A phenylalanine on a loop, flanked by a methionine and a second phenylalanine, marked the binding site on the S1 motif domain of polyribonucleotide nucleotidyltransferase from Xanthomonas oryzae pv. oryzae. The binder was an 83-residue minibinder. All structures and effects on binding were computed, not measured.

Target sequence: GRIYEGKVAKIMDFGAFVTILPGKDGLVHVSQISSERVEKVGDKLKEGDLVRVKVLEVDKQGRIRLSIK

Starting binder: GMTVIVEMDPEEEGVYALLAQVEFRGDTLSIYLYRDEDGIYFVYLHNEDKGKSDASTSFKTDKIVTITAIIRPNSFSVTVEEQ

Structure prediction before any mutation:
């Protein structure tokens, strides 16, 4: 998948929504933040952070599964 | 407690979805669905006011299912039934 510089828009305990383009958000699940196990998303990511993300999957509705790994 | 019932079709469902958003004891709660790279589904309850989430047991399906989420003050449980 393609790599984008995205901005963390919303933090949840199971992952983070990241904006990669205007109007385009994807989800980085907690399992996709690091090759090592991540216990708390908020320990690794904060709202407004710029992160490099890889697109893993885009569904029919345009929803995007992302990875920081 | 509160009971939320949602139908999910794996052929129509994407990599994530907001299944429902409800008010419970003054808080706004969001029920999310996530499908990982192995096709395993997870249901999460996220408290928009407190910023905390709970997870249900995961499941895998190739059929339409009814997801029943039961929300209590200190617990969150999910039952999945195939149609």
């Amino acid at each position: 998948g393609r790599i984008y510089e995205g901005k963390v828009a919303k933090i949840m305990d199971f992952g983070a929504f990241v904006t990669i383009l205007p109007g385009k958000d994807g989800l980085v699940h907690v399992s996709q933040i690091s090759s090592e196990r991540v216990e708390k998303v908020g320990d690794k990511l904060k709202e407004g952070d710029l992160v490099r993300v890889k697109v893993l999957e885009v569904d029919k509705q345009g929803r995007i599964r992302l990875s920081i790994k | 407690g509160m009971t939320v019932i949602v139908e999910m079709d794996p052929e129509e469902e994407g990599v994530y979805a907001l299944l429902a958003q409800v008010e419970f004891r003054g808080d706004t709660l969001s029920i999310y669905l996530y499908r990982d790279e192995d096709g395993i589904y997870f249901v999460y309850l996220h408290n928009e006011d407190k910023g905390k989430s709970d997870a249900s047991t995961s499941f895998k399906t190739d059929k339409i299912v009814t997801i029943t989420a039961i929300i209590r003050p200190n617990s969150f449980s999910v039952t999945v039934e195939e149609q």

That loop residue, target F14, belonged to a nonpolar patch with M12, F17 and L27, which the binder covered with Y16, Y32, Y34, Y44 and H46. Around the patch, binder E13, R35, E37 and E48 formed salt bridges with target R63, E57, R65 and K10, respectively. A script chose the edits, and each candidate was built on and compared with the best design so far, called the reference.

## Candidate 1: G51N

G51N was expected to strengthen the complex greatly. Binder G51, in strand 5, had only grazed target D13, whereas asparagine also brushed I11 and M12. Such light contacts did not explain so large a gain, though replacing a flexible glycine may have steadied the strand. This candidate became the reference.

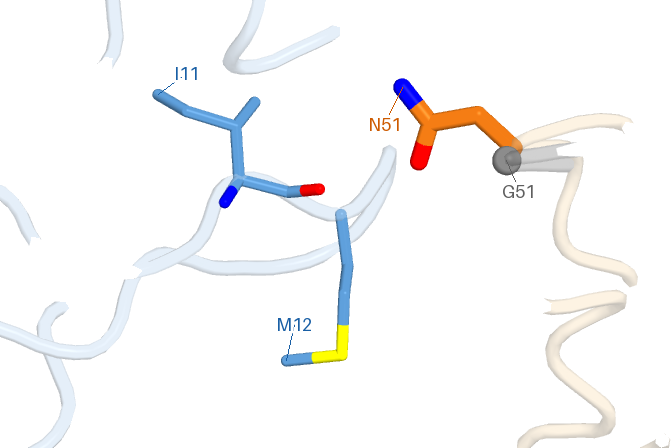
G51N, with the old residue in gray, the new side chain in orange and target I11 and M12 in blue. The close-ups each come from a single predicted structure, whose polar contacts are dashed; a bond that most other predictions lack is treated as absent in the text.

## Candidate 2: E13K

Within the binder, E13K decreased predicted affinity for the target. The loop glutamate had formed a salt bridge with target R63, while lysine made only a backbone hydrogen bond to it. Exchanging an attractive charge pair for like charges probably caused the loss. The reference kept E13.

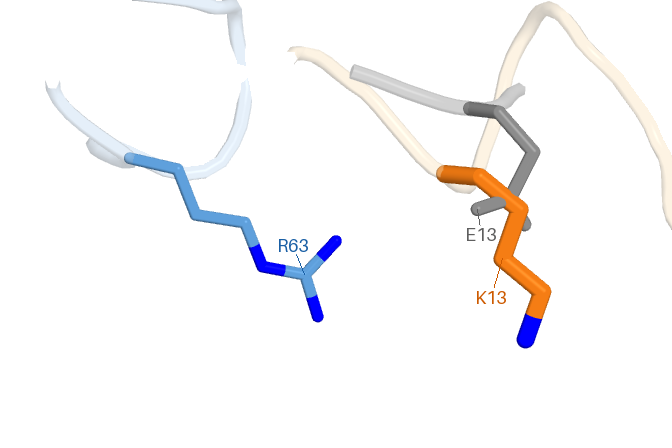
E13K beside target R63.

## Candidate 3: E11R+Y44R

Against the reference, E11R+Y44R lost heavily on predicted affinity. The backbone of binder loop residue E11 had hydrogen-bonded to target K60, and binder Y44, in strand 4, had rested on target F14 and H29 and hydrogen-bonded to the histidine. The variant could not be placed reliably on the target. Losing the tyrosine was a plausible cause, but the edits were not separated, and neither was kept.

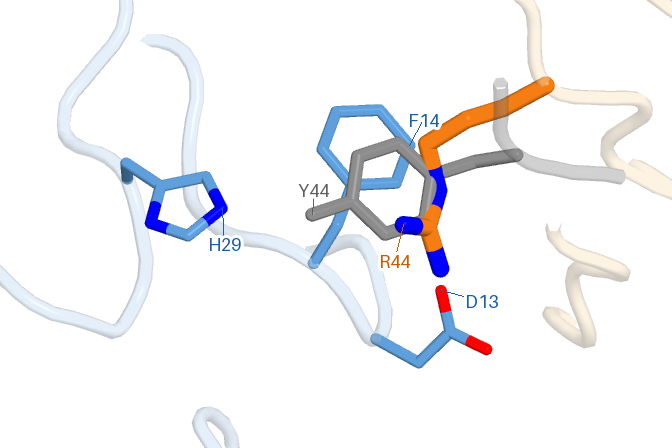
Y44R with target D13, F14 and H29.

## Candidate 4: Y32W+I40T

The computed consequence of Y32W+I40T for complex formation was a gain. In binder strand 3, tryptophan gave up the tyrosine's hydrogen bond to target K10 but still lay against M12, F14 and F17, where a larger ring may have covered the nonpolar surface better. Binder position 40, in strand 4, made no lasting target contact before or after. Elsewhere, binder S53 gained a hydrogen bond to the backbone of target D13. This comparison could not divide the credit, and both edits entered the reference.

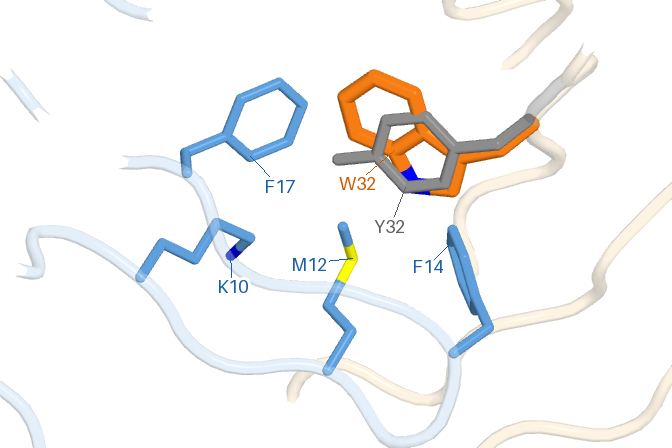
Y32W among target K10, M12, F14 and F17.

## Candidate 5: H46A+N51G

H46A+N51G, compared with the reference, produced much looser modelled binding. Binder H46, in strand 4, had leaned on target M12, and binder N51 had skimmed target I11, M12 and D13. No dependable bound arrangement emerged. Both edits removed side-chain atoms near the same methionine, and one undid an earlier gain, so either could have contributed. Both were discarded.

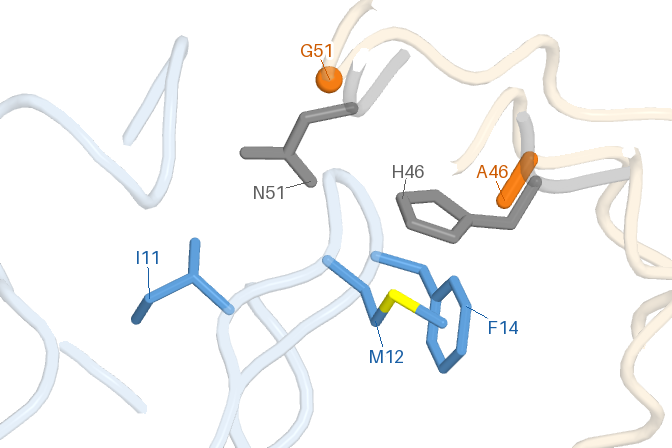
H46A+N51G near target I11, M12 and F14.

## Candidate 6: F24W

F24W was expected to leave the strength of the complex about unchanged. Neither ring at this position in binder strand 2 engaged the target consistently, which fitted the result. The salt bridge between binder E13 and target R63 disappeared without an evident cost. The reference stayed as it was.

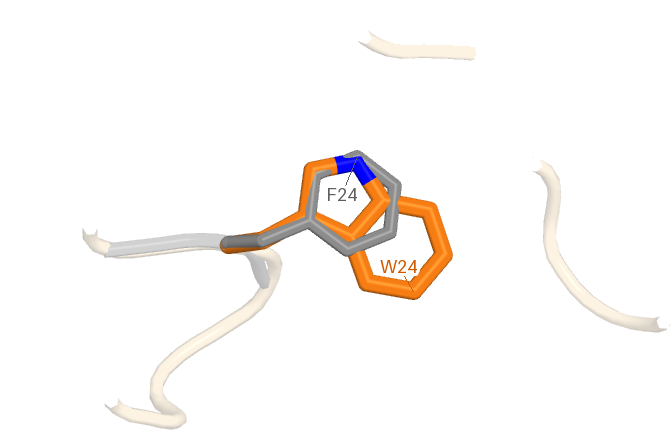
F24W, with no target residue near enough to be drawn.

## Candidate 7: Y34N+K52R

Y34N+K52R sharply decreased the binder's predicted affinity. Binder Y34, in strand 3, had lain against target L27 and H29 and hydrogen-bonded to R65, while binder K52, in strand 5, had scarcely reached target D13. The variant's position on the target was uncertain. Asparagine was probably too short to replace the ring, although a cost from K52R could not be excluded. Neither edit was carried forward.

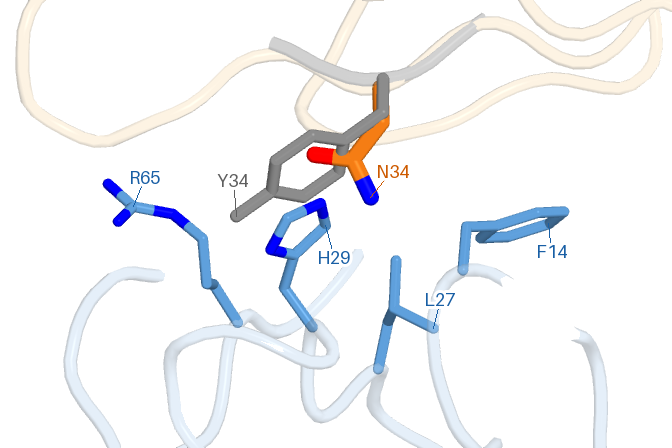
Y34N with target F14, L27, H29 and R65.

## Candidate 8: Y44F

Against the reference, Y44F lost on predicted affinity by a wide margin. The binder's tyrosine had contacted target F14 and hydrogen-bonded to H29. Phenylalanine kept the ring and lacked only the hydroxyl, yet gave no trustworthy model of the complex. This suggested that the bond to the histidine mattered and that an aromatic ring alone was insufficient. Y44 stayed.

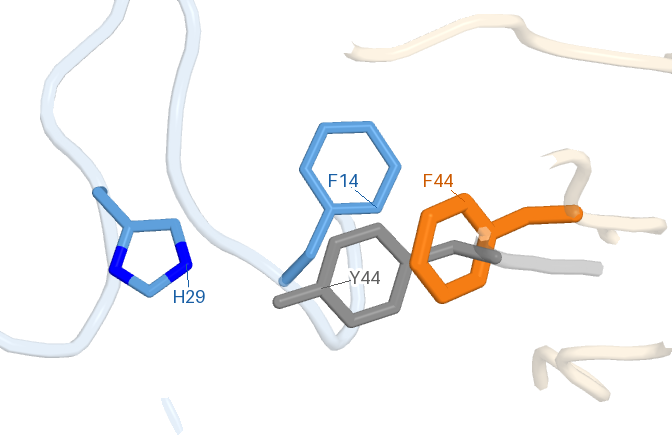
Y44F beside target F14 and H29.

## Candidate 9: V15M+N51G

For V15M+N51G, the modelled effect on complex formation was a large loss. In the binder loop, methionine kept valine's contacts with target E57, D59, R63, I64 and R65, including the backbone hydrogen bond to D59, and also reached V58. Binder G51 retained only a glancing contact with target D13.

Elsewhere, binder Y16 gained a hydrogen bond to the backbone of target I64, and binder E13 lost its salt bridge to target R63. Given the first candidate, the return to glycine could have accounted for the loss, leaving methionine's own effect unknown. Both edits were dropped.

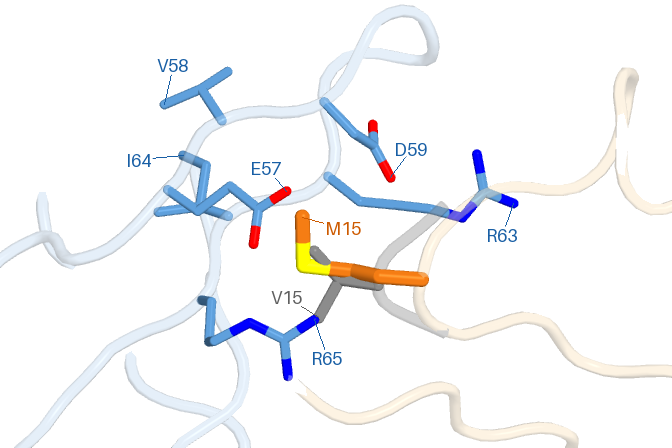
V15M among target E57, V58, D59, R63, I64 and R65.

## Candidate 10: H46A

H46A produced far looser predicted binding than the reference. Histidine had sat against target M12, which alanine hardly reached. Binder S53 also lost its contact with target F14 and its hydrogen bond to the backbone of D13. The histidine therefore seemed both to cover the methionine and to help seat the neighboring binder strand against the target loop. H46 was retained.

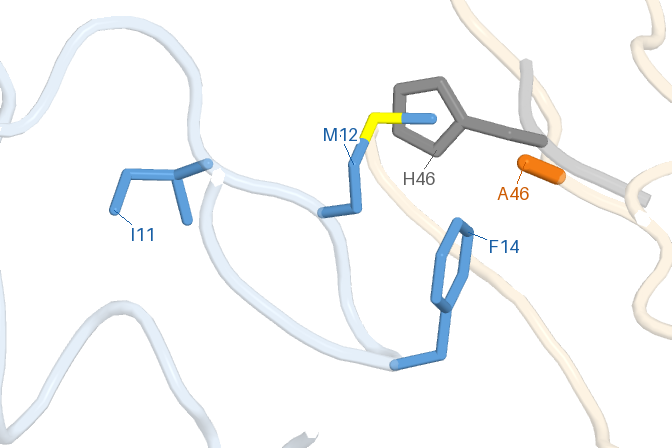
H46A near target I11, M12 and F14.

## Candidate 11: W32Y

W32Y was expected to weaken the complex. Tyrosine recovered the hydrogen bond to target K10 and still met M12 and F14, but no longer F17. Binder E13 also lost its salt bridge, and binder V15 its contacts with target R63 and I64. Because binder T40 remained, this candidate isolated position 32 and suggested that the broader ring was worth more than the hydrogen bond. The reference kept W32.

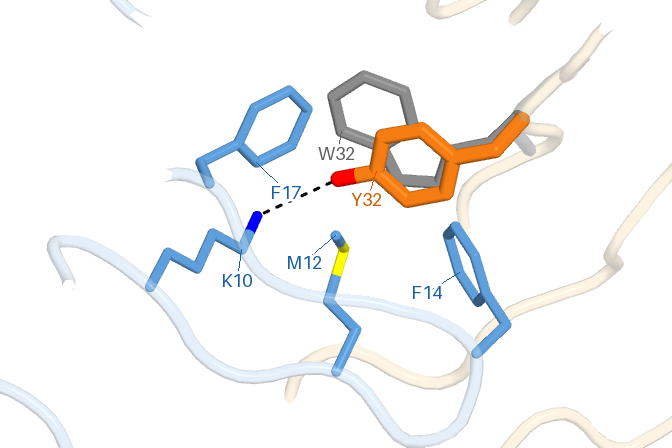
W32Y among target K10, M12, F14 and F17.

## Candidate 12: Y34Q+N51M

Within the binder, Y34Q+N51M greatly decreased computed affinity. The edits removed the ring that had met target L27, H29 and R65, along with the asparagine near target I11, M12 and D13. The new complex was too uncertain for its contacts to be read. Glutamine could offer hydrogen bonds but no aromatic face, a possible cause that could not be separated from N51M. The reference was unchanged.

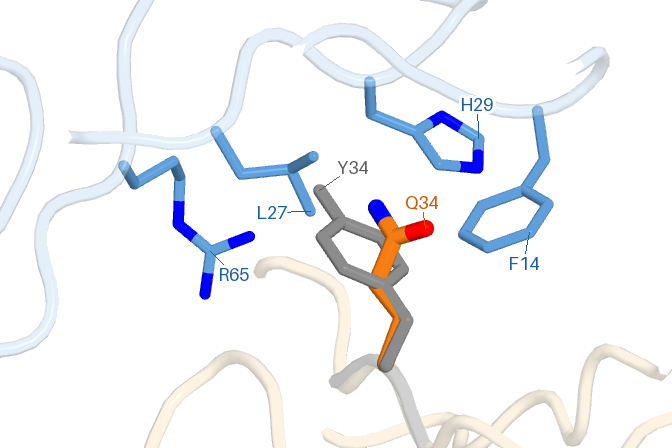
Y34Q laid onto the earlier design's pose, with target F14, L27, H29 and R65.

## Candidate 13: E37K

The E37K variant fell far behind the reference on predicted affinity. The binder's loop glutamate had hydrogen-bonded to target Q32 and lain along R65, whereas lysine only grazed the arginine. Binder V15 also lost contact with target R63 and I64, and binder S53 with target F14. Repulsion from R65 may have shifted the binder enough to disturb both ends of the interface. The edit was not kept.

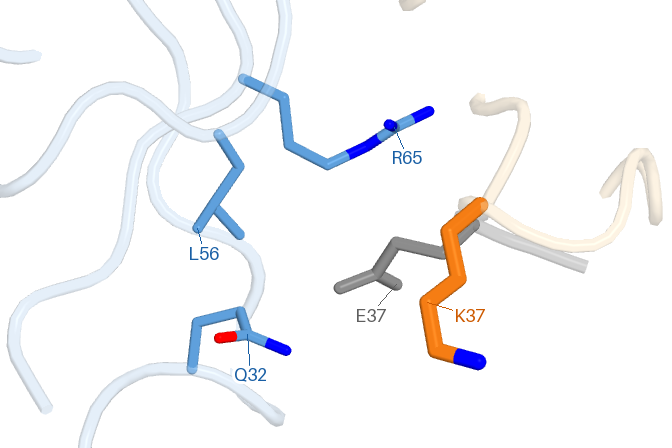
E37K with target Q32, L56 and R65.

## Candidate 14: A17V+Y44I

The predicted consequence of A17V+Y44I was a large loss in complex formation. Binder A17, in strand 2, had been in marginal contact with target R63, while binder Y44 had engaged target F14 and H29. No reliable placement was found for the variant. Isoleucine could not hydrogen-bond to the histidine, consistent with the Y44F result, though valine's share was unresolved. Both edits were set aside.

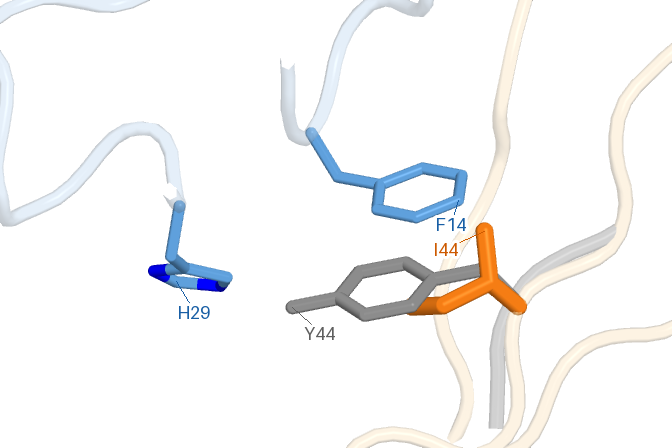
Y44I superimposed on the earlier design's pose, with target F14 and H29.

## Candidate 15: E12N

E12N, compared with the reference, produced roughly equivalent modelled binding. The binder's loop glutamate had hydrogen-bonded to target Q61 through its backbone, and asparagine kept only a light touch there. The original bond had not used the acidic side chain, which may explain the tolerance. The reference retained E12.

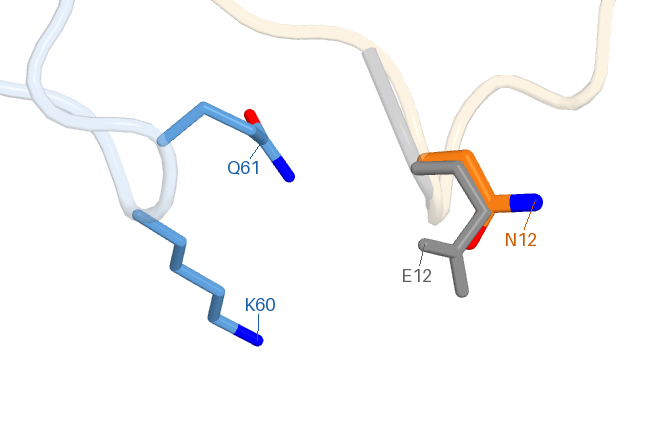
E12N beside target K60 and Q61.

## Candidate 16: E13Q+E48S

E13Q+E48S was expected to weaken the complex severely. These binder loop glutamates had paired with target R63 and K10, respectively, and neither neutral replacement held a lasting contact. Binder V15 also came away from target R63 and I64, and binder S53 lost its bond to the backbone of target D13. The salt bridges may have secured the edges of the site, though their separate contributions were unknown. Both glutamates stayed.

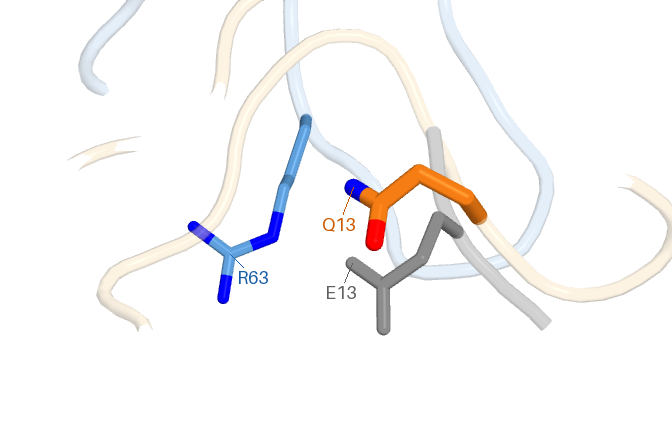
E13Q beside target R63.

## Candidate 17: G14K+Y34G

G14K+Y34G steeply decreased the binder's predicted affinity. Binder G14 had sat in a loop just within reach of target D59, Q61 and R63, and binder Y34 had spanned target L27, H29 and R65. The variant had no well-defined bound position. Lysine may have crowded the loop, and glycine may have left target L27 uncovered or loosened binder strand 3. Neither edit was adopted.

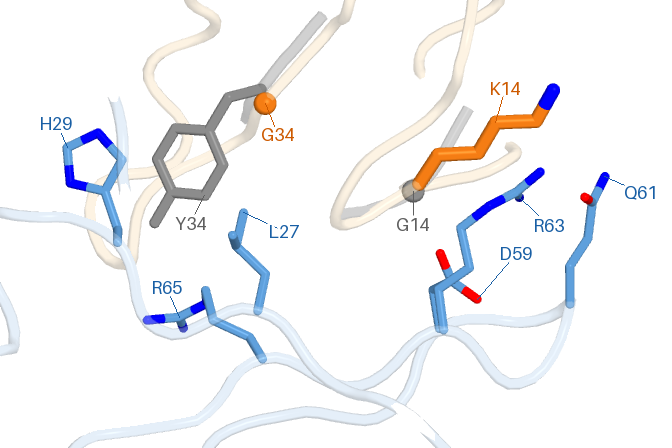
G14K+Y34G with target L27, H29, D59, Q61, R63 and R65.

## Candidate 18: Y44V

Against the reference, Y44V lost heavily on computed affinity. Its contacts could not be assigned with confidence. Valine generally suits a strand, but it had neither the tyrosine's ring to lay against target F14 nor its hydroxyl for H29, which probably explained the loss. The reference was unchanged.

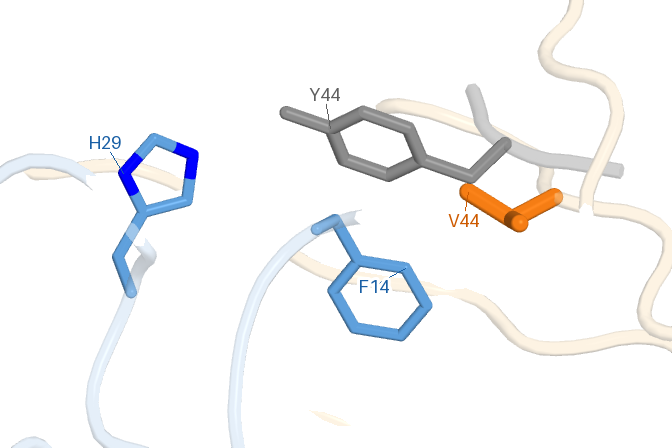
Y44V beside target F14 and H29.

## Candidate 19: E37Q+Y44R

For E37Q+Y44R, the expected effect on complex formation was a large loss. The edits neutralized the binder's charge beside target Q32 and R65 and replaced the tyrosine at target F14 and H29 with a flexible, positive side chain. No credible bound structure resulted. The outcome matched every other replacement of Y44, so it said little about glutamine alone. Both edits were discarded.

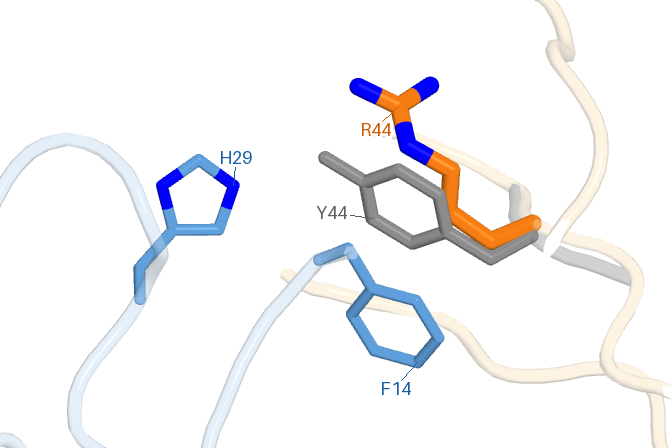
Y44R laid onto the earlier design's pose, with target F14 and H29.

## The final design

The best design was candidate 4, which carried Y32W+I40T+G51N relative to the start. Its predicted binding was far better than the starting binder's, and its interface was modelled with confidence.

Final binder: GMTVIVEMDPEEEGVYALLAQVEFRGDTLSIWLYRDEDGTYFVYLHNEDKNKSDASTSFKTDKIVTITAIIRPNSFSVTVEEQ

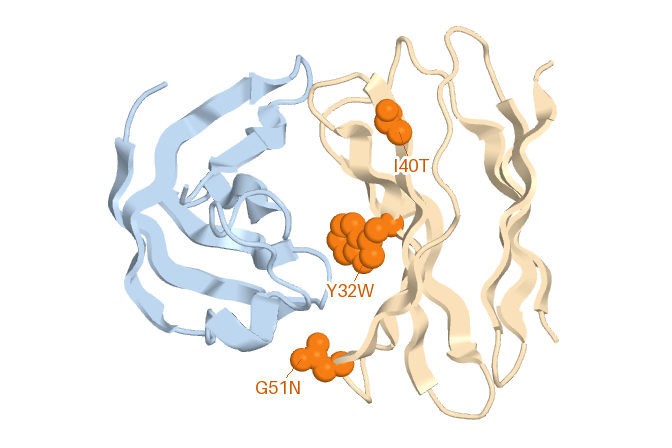
The whole final complex, with the target in pale blue, the binder in pale orange and the side chains that differ from the start as orange spheres.

## What this target wants

The predictions favored aromatic cover over the target's nonpolar patch. Binder position 32 did better with tryptophan than tyrosine against target M12, F14 and F17, and position 46 much better with histidine than alanine against M12. Position 44 called for tyrosine, apparently for its hydrogen bond to target H29, since even phenylalanine fared poorly. Binder Y34 also seemed important, although it was only replaced alongside other edits. At position 51, asparagine was strongly preferred to glycine despite its slight contacts.

Around the patch, the predictions favored glutamates at binder positions 13 and 37, facing target R63 and R65, and less certainly at 48, facing K10. Binder V15, Y16, R35 and S53 also carried the modelled interface but were never edited alone. E12N and F24W made little difference, and I40T had no demonstrated benefit of its own. The predictions argued against positive charges facing the target's arginines, smaller side chains over the patch, glycine at binder position 51 and loss of the hydroxyl at position 44.